# Mutating a nanobody against a Dysgonomonas glycoside hydrolase

A tyrosine on one of the target's helices stood out in this site, with a leucine and a valine of the binder resting against it. The target was a glycoside hydrolase family 19 protein from Dysgonomonas, and the binder was a 112-residue nanobody.

Target sequence: MQISNEQLKRIYPYSIQANRDKYLPFINQYAQAYKVNTYEAICAFLAQIGHESGQLKYVEELATGKAYEGRRALGNTFKGDGVRYKGRGLIQITGRANYTLLSKDLGIDFVANPQLLIEPQNAVLSAFWYWNKHNLNKYATLKEEDFKTITRKINGGLNGYSDRVNIWNKAKEVLK

Starting nanobody: EVQLVESGGGLVQAGGSLRLSCVASGIDLSIALMAWYRQPPGNERDWVATIIFEDTNYADSVKGRFTVSRDNAKNTLYLQMNSLEPEDTATYYCWDIVTKIWGQGTLVTVSS

This is the structural model for those sequences.
């Protein structure tokens, strides 16, 4: 499945064209490569990254990251890790542990160079990597309970759930 | 099923060259995300190179000496290794990033 710029605008009405132009080619390429290319999978994926990125507005968390300092669940055990490994990419990869796994799986040293994750190709690639790493295609069934499961696996809870569902419904209508 | 088979390893003198092959079945290499890794004796697997569509990335230790390429008609991934050093001695693996399938590996020994 290939998404057009006009389709993406209808799914993300708050996105600006410069951002759609920047990310859409990589979304189409990696959706094919990561097999996030069925109607069910791509609709759920676009809903989740749309919420996490503010409809492609943010690929780096606005806060400094100090709130993540010393967070063991994130692997932030070295001084400065909260700032260094704040959320980046379309799905907001956060923490030294995730940056390390991402770096090992892709062979790109994001641990040493965390700012590489905001480059357009990598911002998209890391979102598909996360989706694949957590087997989220398994829950892309069009059932709302499964969409909640995806949300919990990305967010750790149901924060912003109504926004995710709103984008999900737009994606389902536009891509049918 | 995805299957990856490496070949082309062997013994080579320092300064020499080798070309490794990774023949794939069950995947289309033209859209695959692929990597080369190596495991030196007694050590962990280290990343060597990644090819993601037309984009290639290399570990600093091999940059300028190693080149990854593919032949889509033969569904084969290549690693050209030039100016080999004893520190390049390792078992070399190709790896499919998406399916997480490894090849069996091919041994490269670089003697001084």
């Amino acid at each position: 499945m290939q998404i057009s710029n006009e389709q993406l605008k209808r799914i993300y009405p708050y996105s600006i064209q410069a951002n759609r132009d920047k990310y859409l080619p990589f979304i189409n390429q990696y959706a094919q490569a990561y097999k996030v290319n069925t109607y069910e999978a791509i609709c759920a994926f676009l809903a989740q990254i749309g919420h996490e990125s503010g409809q492609l507005k943010y690929v780096e968390e606005l806060a400094t990251g100090k709130a993540y300092e010393g967070r063991r669940a994130l692997g932030n055990t070295f001084k400065g890790d909260g700032v260094r490994y704040k959320g980046r990419g379309l799905i907001q990869i956060t923490g030294r542990a995730n940056y390390t796994l991402l770096s090992k799986d892709l062979g790109i040293d994001f641990v040493a160079n965390p700012q590489l994750l905001i480059e357009p190709q990598n911002a998209v690639l890391s979102a598909f990597w996360y989706w694949n790493k957590h087997n989220l295609n398994k829950y892309a069934t069009l059932k709302e309970e499964d969409f909640k499961t995806i949300t919990r696996k990305i967010n750790g809870g149901l924060n912003g759930y109504s926004d995710r569902v709103n984008i999900w419904n737009k994606a389902k209508e536009v891509l049918k | 099923e995805v299957q990856l088979v490496e070949s082309g390893g062997g013994l080579v003198q320092a300064g020499g060259s080798l070309r490794l092959s990774c023949v794939a079945s069950g995947i289309d290499l033209s859209i695959a995300l692929m990597a080369w890794y190596r495991q030196p004796p007694g050590n962990e697997r280290d990343w060597v190179a990644t090819i993601i569509f037309e984009d290639t990335n290399y570990a600093d230790s091999v940059k300028g000496r190693f080149t990854v390429s593919r032949d889509n008609a033969k569904n084969t991934l290549y690693l050209q290794m030039n100016s080999l050093e004893p520190e390049d001695t390792a078992t070399y693996y190709c790896w499919d990033i998406v399916t997480k399938i490894w090849g069996q590996g091919t041994l490269v020994t670089v003697s001084s």

Residues are numbered sequentially along each chain, not by an antibody scheme. Every structure and outcome here was a computed prediction, not a laboratory measurement.

At the start, binder L33 and V98 met that tyrosine, target Y34. In the binder's CDR2 loop, I52 lay against target Y30 and L125, and F53 against target Q29 and Y30. Each trial mutated the best binder so far, called the parent sequence.

## Trial 1: V98L

The V98L variant was predicted to be strongly detrimental. In CDR3, V98 had rested against target Y34 while its backbone hydrogen-bonded to target N132. With leucine, the binder could not be placed reliably, which suggested little room for a longer side chain.

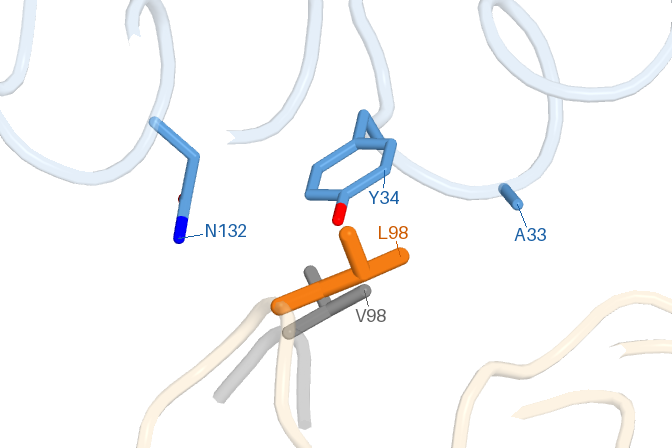
V98L is shown near target A33, Y34 and N132, with the old side chain gray, the new one orange and target residues blue. The close-ups each come from a single predicted structure, whose polar contacts are dashed; a bond that most other predictions lack is treated as absent in the text.

## Trial 2: I97V

For predicted binding, I97V was detrimental. I97 in CDR3 had only grazed target Y34, D105 and L106, yet removing one methyl group left the binding geometry uncertain. Such light contacts did not clearly explain the loss.

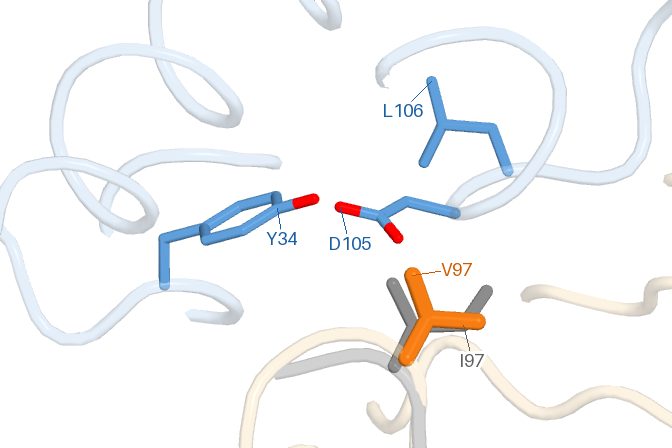
I97V is laid onto the earlier design's pose beside target Y34, D105 and L106.

## Trial 3: T50M

With T50M, the modelled binder held the target less firmly. T50 in CDR2 had hydrogen-bonded to the backbone of target L106, and the variant found no dependable placement. Methionine is longer and lacks a hydroxyl, and either difference could have mattered.

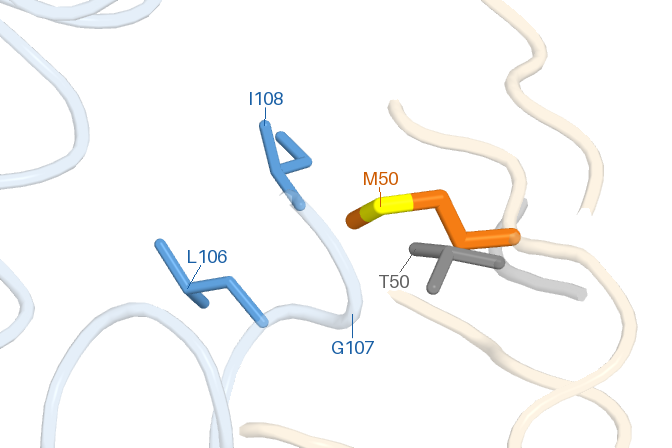
T50M is shown with target L106, G107 and I108.

## Trial 4: D55N

With D55N in place, binding was expected to increase relative to the parent sequence. Both side chains at this CDR2 position hydrogen-bonded to target Q121, so the gain may have come from shedding a negative charge. D55N was carried forward.

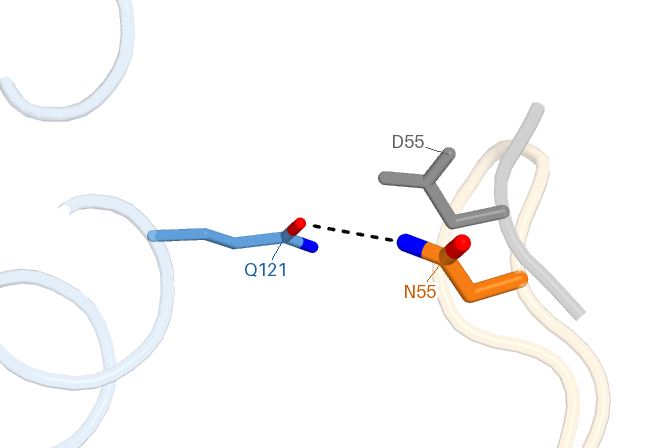
D55N is shown beside target Q121.

## Trial 5: I31D and N57Y

Engineered into the parent sequence, I31D and N57Y roughly preserved predicted binding. In CDR1, D31 kept the isoleucine's contact with target Q32 and added a hydrogen bond to it. In CDR2, Y57 settled against target I108, where N57 had only brushed target G107 and I108. Binder F53, however, lost its contact with target A33, perhaps offsetting these additions. Neither mutation was kept.

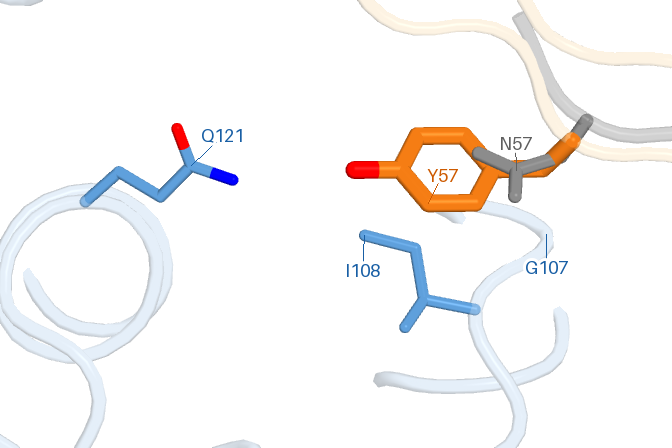
N57Y is shown with target G107, I108 and Q121.

## Trial 6: F53W

The computed verdict on F53W was strongly detrimental. F53 had fitted against target Q29, Y30 and A33, whereas the tryptophan variant gave no trustworthy complex. The larger ring probably suited this helical surface poorly.

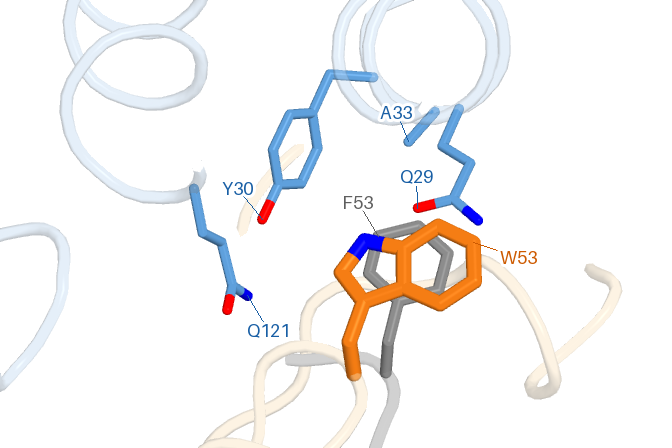
F53W is shown with target Q29, Y30, A33 and Q121.

## Trial 7: T50Q

For modelled binding, T50Q was highly detrimental. In this parent sequence T50 made only light contact with target L106 and G107, but glutamine left the binder's position unresolved. A polar and a nonpolar replacement had now both fared badly, pointing to length as a shared problem.

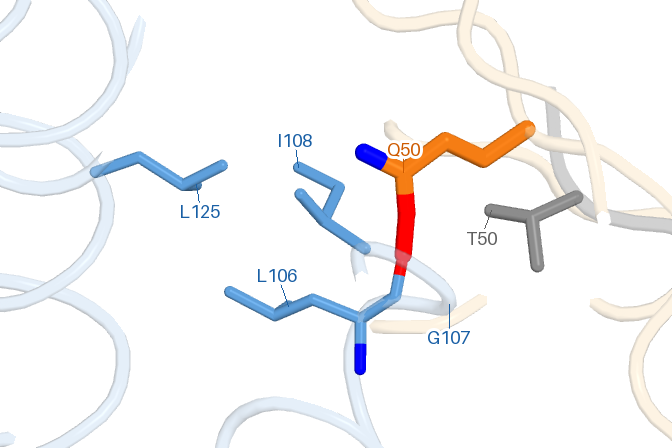
T50Q is shown with target L106, G107, I108 and L125.

## Trial 8: I31D

With I31D alone, the binder was predicted to hold the target less firmly. Isoleucine had leaned on target Q32, while aspartate merely skimmed target Q32 and A33. Since the pair in trial 5 had been neutral in the same parent sequence, N57Y had apparently compensated for this loss.

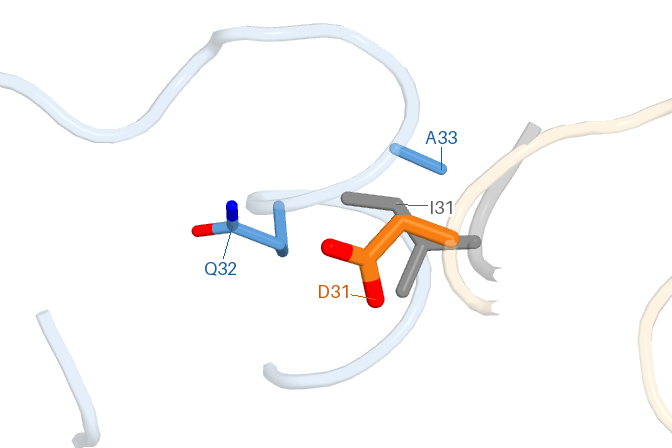
I31D is shown beside target Q32 and A33.

## Trial 9: N55S and W95Y

Once N55S and W95Y were introduced, binding was expected to increase. S55 traded the hydrogen bond to target Q121 for a faint contact, and Y95 in CDR3 lost the tryptophan's slight touch on target D105. These contacts did not explain the gain, and neither mutation could be credited alone. Both entered the parent sequence.

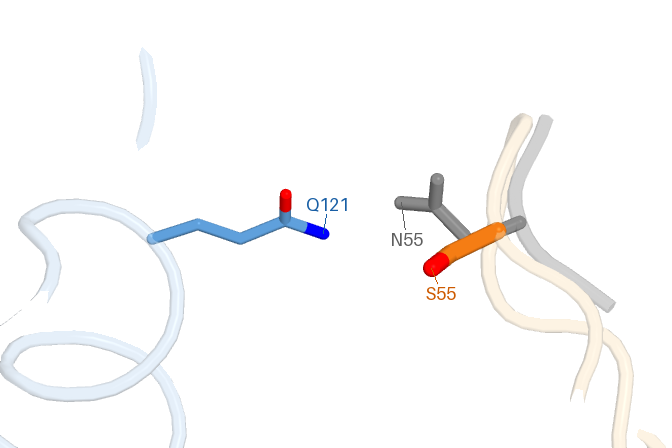
N55S is shown beside target Q121.

## Trial 10: I27Q

Engineered into the parent sequence, I27Q tightened predicted binding. I27 in CDR1 had made no lasting target contact, whereas glutamine just reached target K35. A polar amide may have been a better neighbour for lysine, although the contact was slight and binder V98 lost its backbone hydrogen bond to target N132. I27Q was kept.

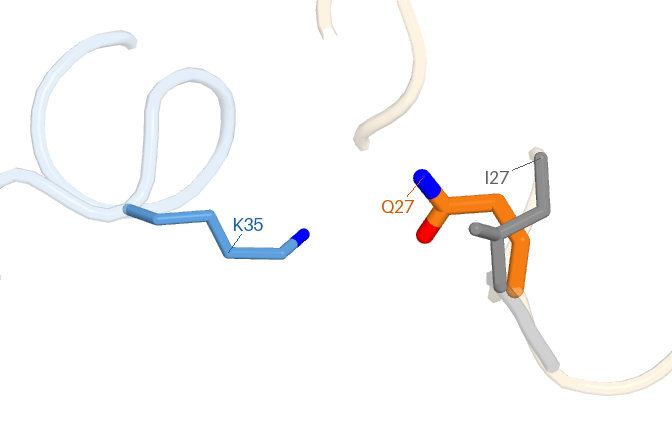
I27Q is shown beside target K35.

## Trial 11: L33M and F53G

The variant with L33M and F53G was predicted to be strongly detrimental. L33 in CDR1 had contacted target Y34, and F53 had covered target Q29, Y30 and A33. No convincing arrangement emerged for the variant. Removing the aromatic ring was a plausible cause, but this trial could not separate the two mutations.

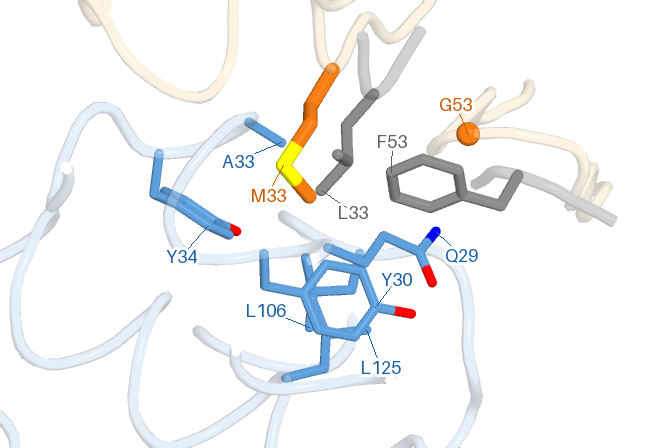
L33M and F53G are shown with target Q29, Y30, A33, Y34, L106 and L125.

## Trial 12: I31V and I97H

For computed binding, I31V with I97H was highly detrimental. I31 had rested on target Q32, and I97 had lightly met target D105 and L106. The variant could not be positioned with any certainty. Lost packing at position 31, a more polar ring at 97, or both might have been responsible.

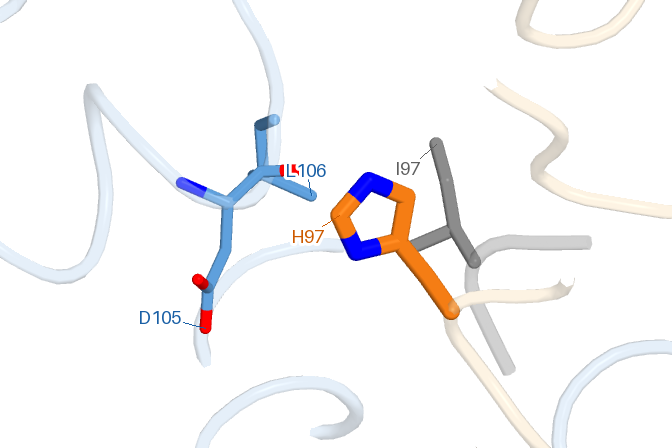
I97H is shown beside target D105 and L106.

## Trial 13: I31V and F53Y

With I31V and F53Y, the modelled binder held the target far less firmly. V31 lost target Q32 and only grazed target A33. Y53 stayed against target Q29 and Y30 and hydrogen-bonded to the Q29 backbone, but no longer covered A33.

Elsewhere, binder Y37 gained a hydrogen bond to the backbone of target K104, while binder I52 and N57 lost their packing against target L106 and G107, respectively. The new hydrogen bonds apparently did not repay the lost packing.

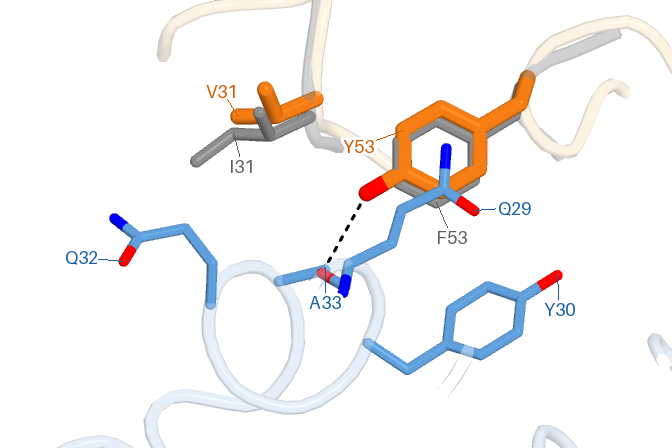
F53Y and I31V are shown with target Q29, Y30, Q32 and A33.

## Trial 14: L33M

With L33M alone, binding was expected to decrease. Leucine had contacted target Y34, and methionine additionally reached target Y30, A33 and L125. However, binder T50 lost its hydrogen bond to the backbone of target L106, so the longer chain may have shifted the neighbouring interface. The larger loss in trial 11 implied that F53G had done further harm.

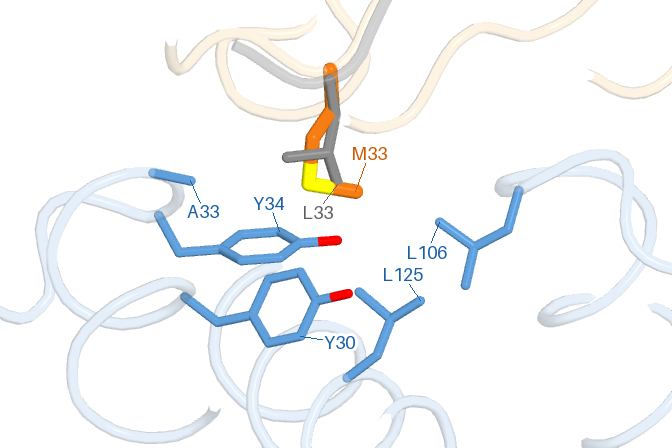
L33M is shown with target Y30, A33, Y34, L106 and L125.

## Trial 15: Y95W and T99D

Engineered into the parent sequence, Y95W and T99D tightened predicted binding. Neither aromatic residue at position 95 made a persistent target contact. T99 in CDR3 had made none either, but D99 formed a salt bridge with target K35. That charge pair was a plausible source of the gain, although this trial did not isolate it. Both mutations were carried forward.

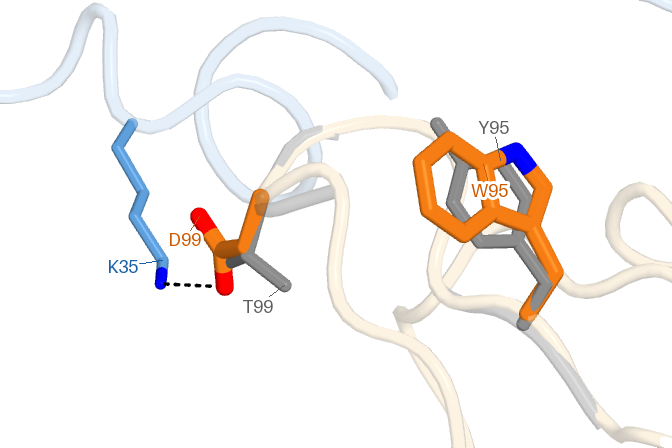
T99D and Y95W are shown with target K35.

## Trial 16: F53W

In the updated parent sequence, the computed verdict on F53W was detrimental. Tryptophan contacted only target Q29, giving up the phenylalanine's contacts with target Y30 and A33. This supported the earlier inference that the bigger ring fitted poorly.

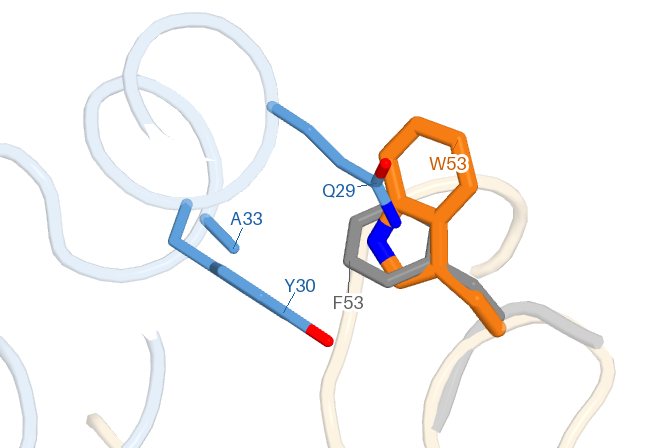
F53W is shown with target Q29, Y30 and A33.

## Trial 17: D99N

For predicted binding, D99N was detrimental. The salt bridge to target K35 disappeared, and asparagine found no stable partner on the target. Because the two side chains are similar in size and shape, the comparison suggested that the charge itself mattered. D99 stayed.

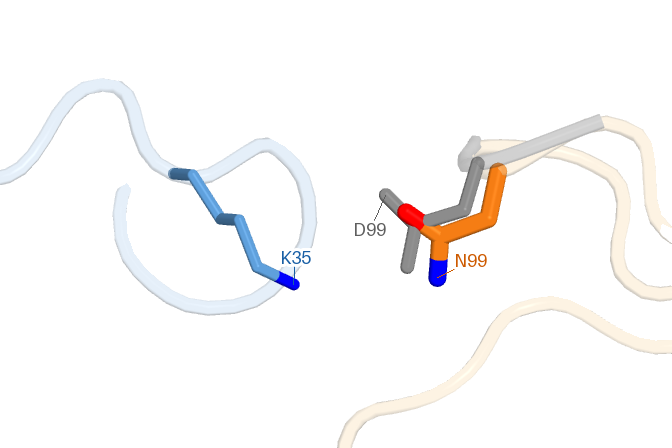
D99N is shown beside target K35.

## The final design: I27Q, D55S and T99D

The best design came from trial 15. It carried I27Q, D55S and T99D, with position 95 back at its original tryptophan. It was predicted to bind far better than the starting nanobody, and its interface was modelled with confidence.

Final sequence: EVQLVESGGGLVQAGGSLRLSCVASGQDLSIALMAWYRQPPGNERDWVATIIFESTNYADSVKGRFTVSRDNAKNTLYLQMNSLEPEDTATYYCWDIVDKIWGQGTLVTVSS

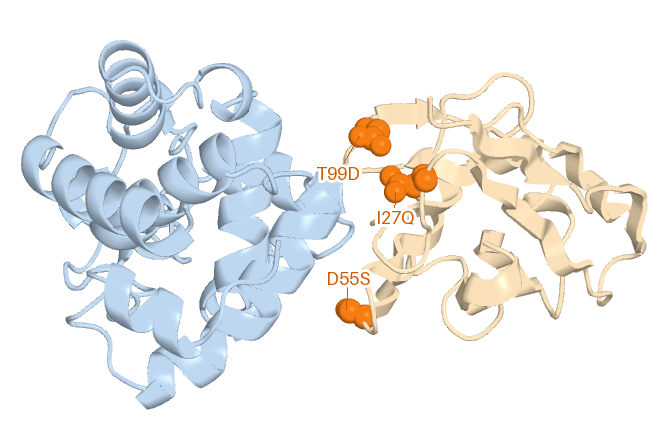
The final complex is shown with the target pale blue, the binder pale orange and the side chains that differ from the start as orange spheres.

## What this target wants from a binder

The predictions favored a closely fitted hydrophobic centre. Binder F53 covered target Q29, Y30 and A33, binder I52 met target Y30, L106 and L125, and binder L33 and V98 shared target Y34. Around these, binder I31 rested on target Q32, binder W47 and N57 lay against target G107, and the binder's small, polar T50 hydrogen-bonded to the backbone of target L106.

At the edges, the predictions favored a negative charge at binder position 99 and a polar glutamine at 27, both near target K35, along with a small, uncharged polar residue at 55.

They disfavored longer side chains at binder positions 33, 50 and 98, a shorter one at 97, and aspartate alone at 31. Every variant that replaced F53 also fared worse. Extra contacts did not improve predicted binding when they came at the expense of the central packing or the T50 hydrogen bond.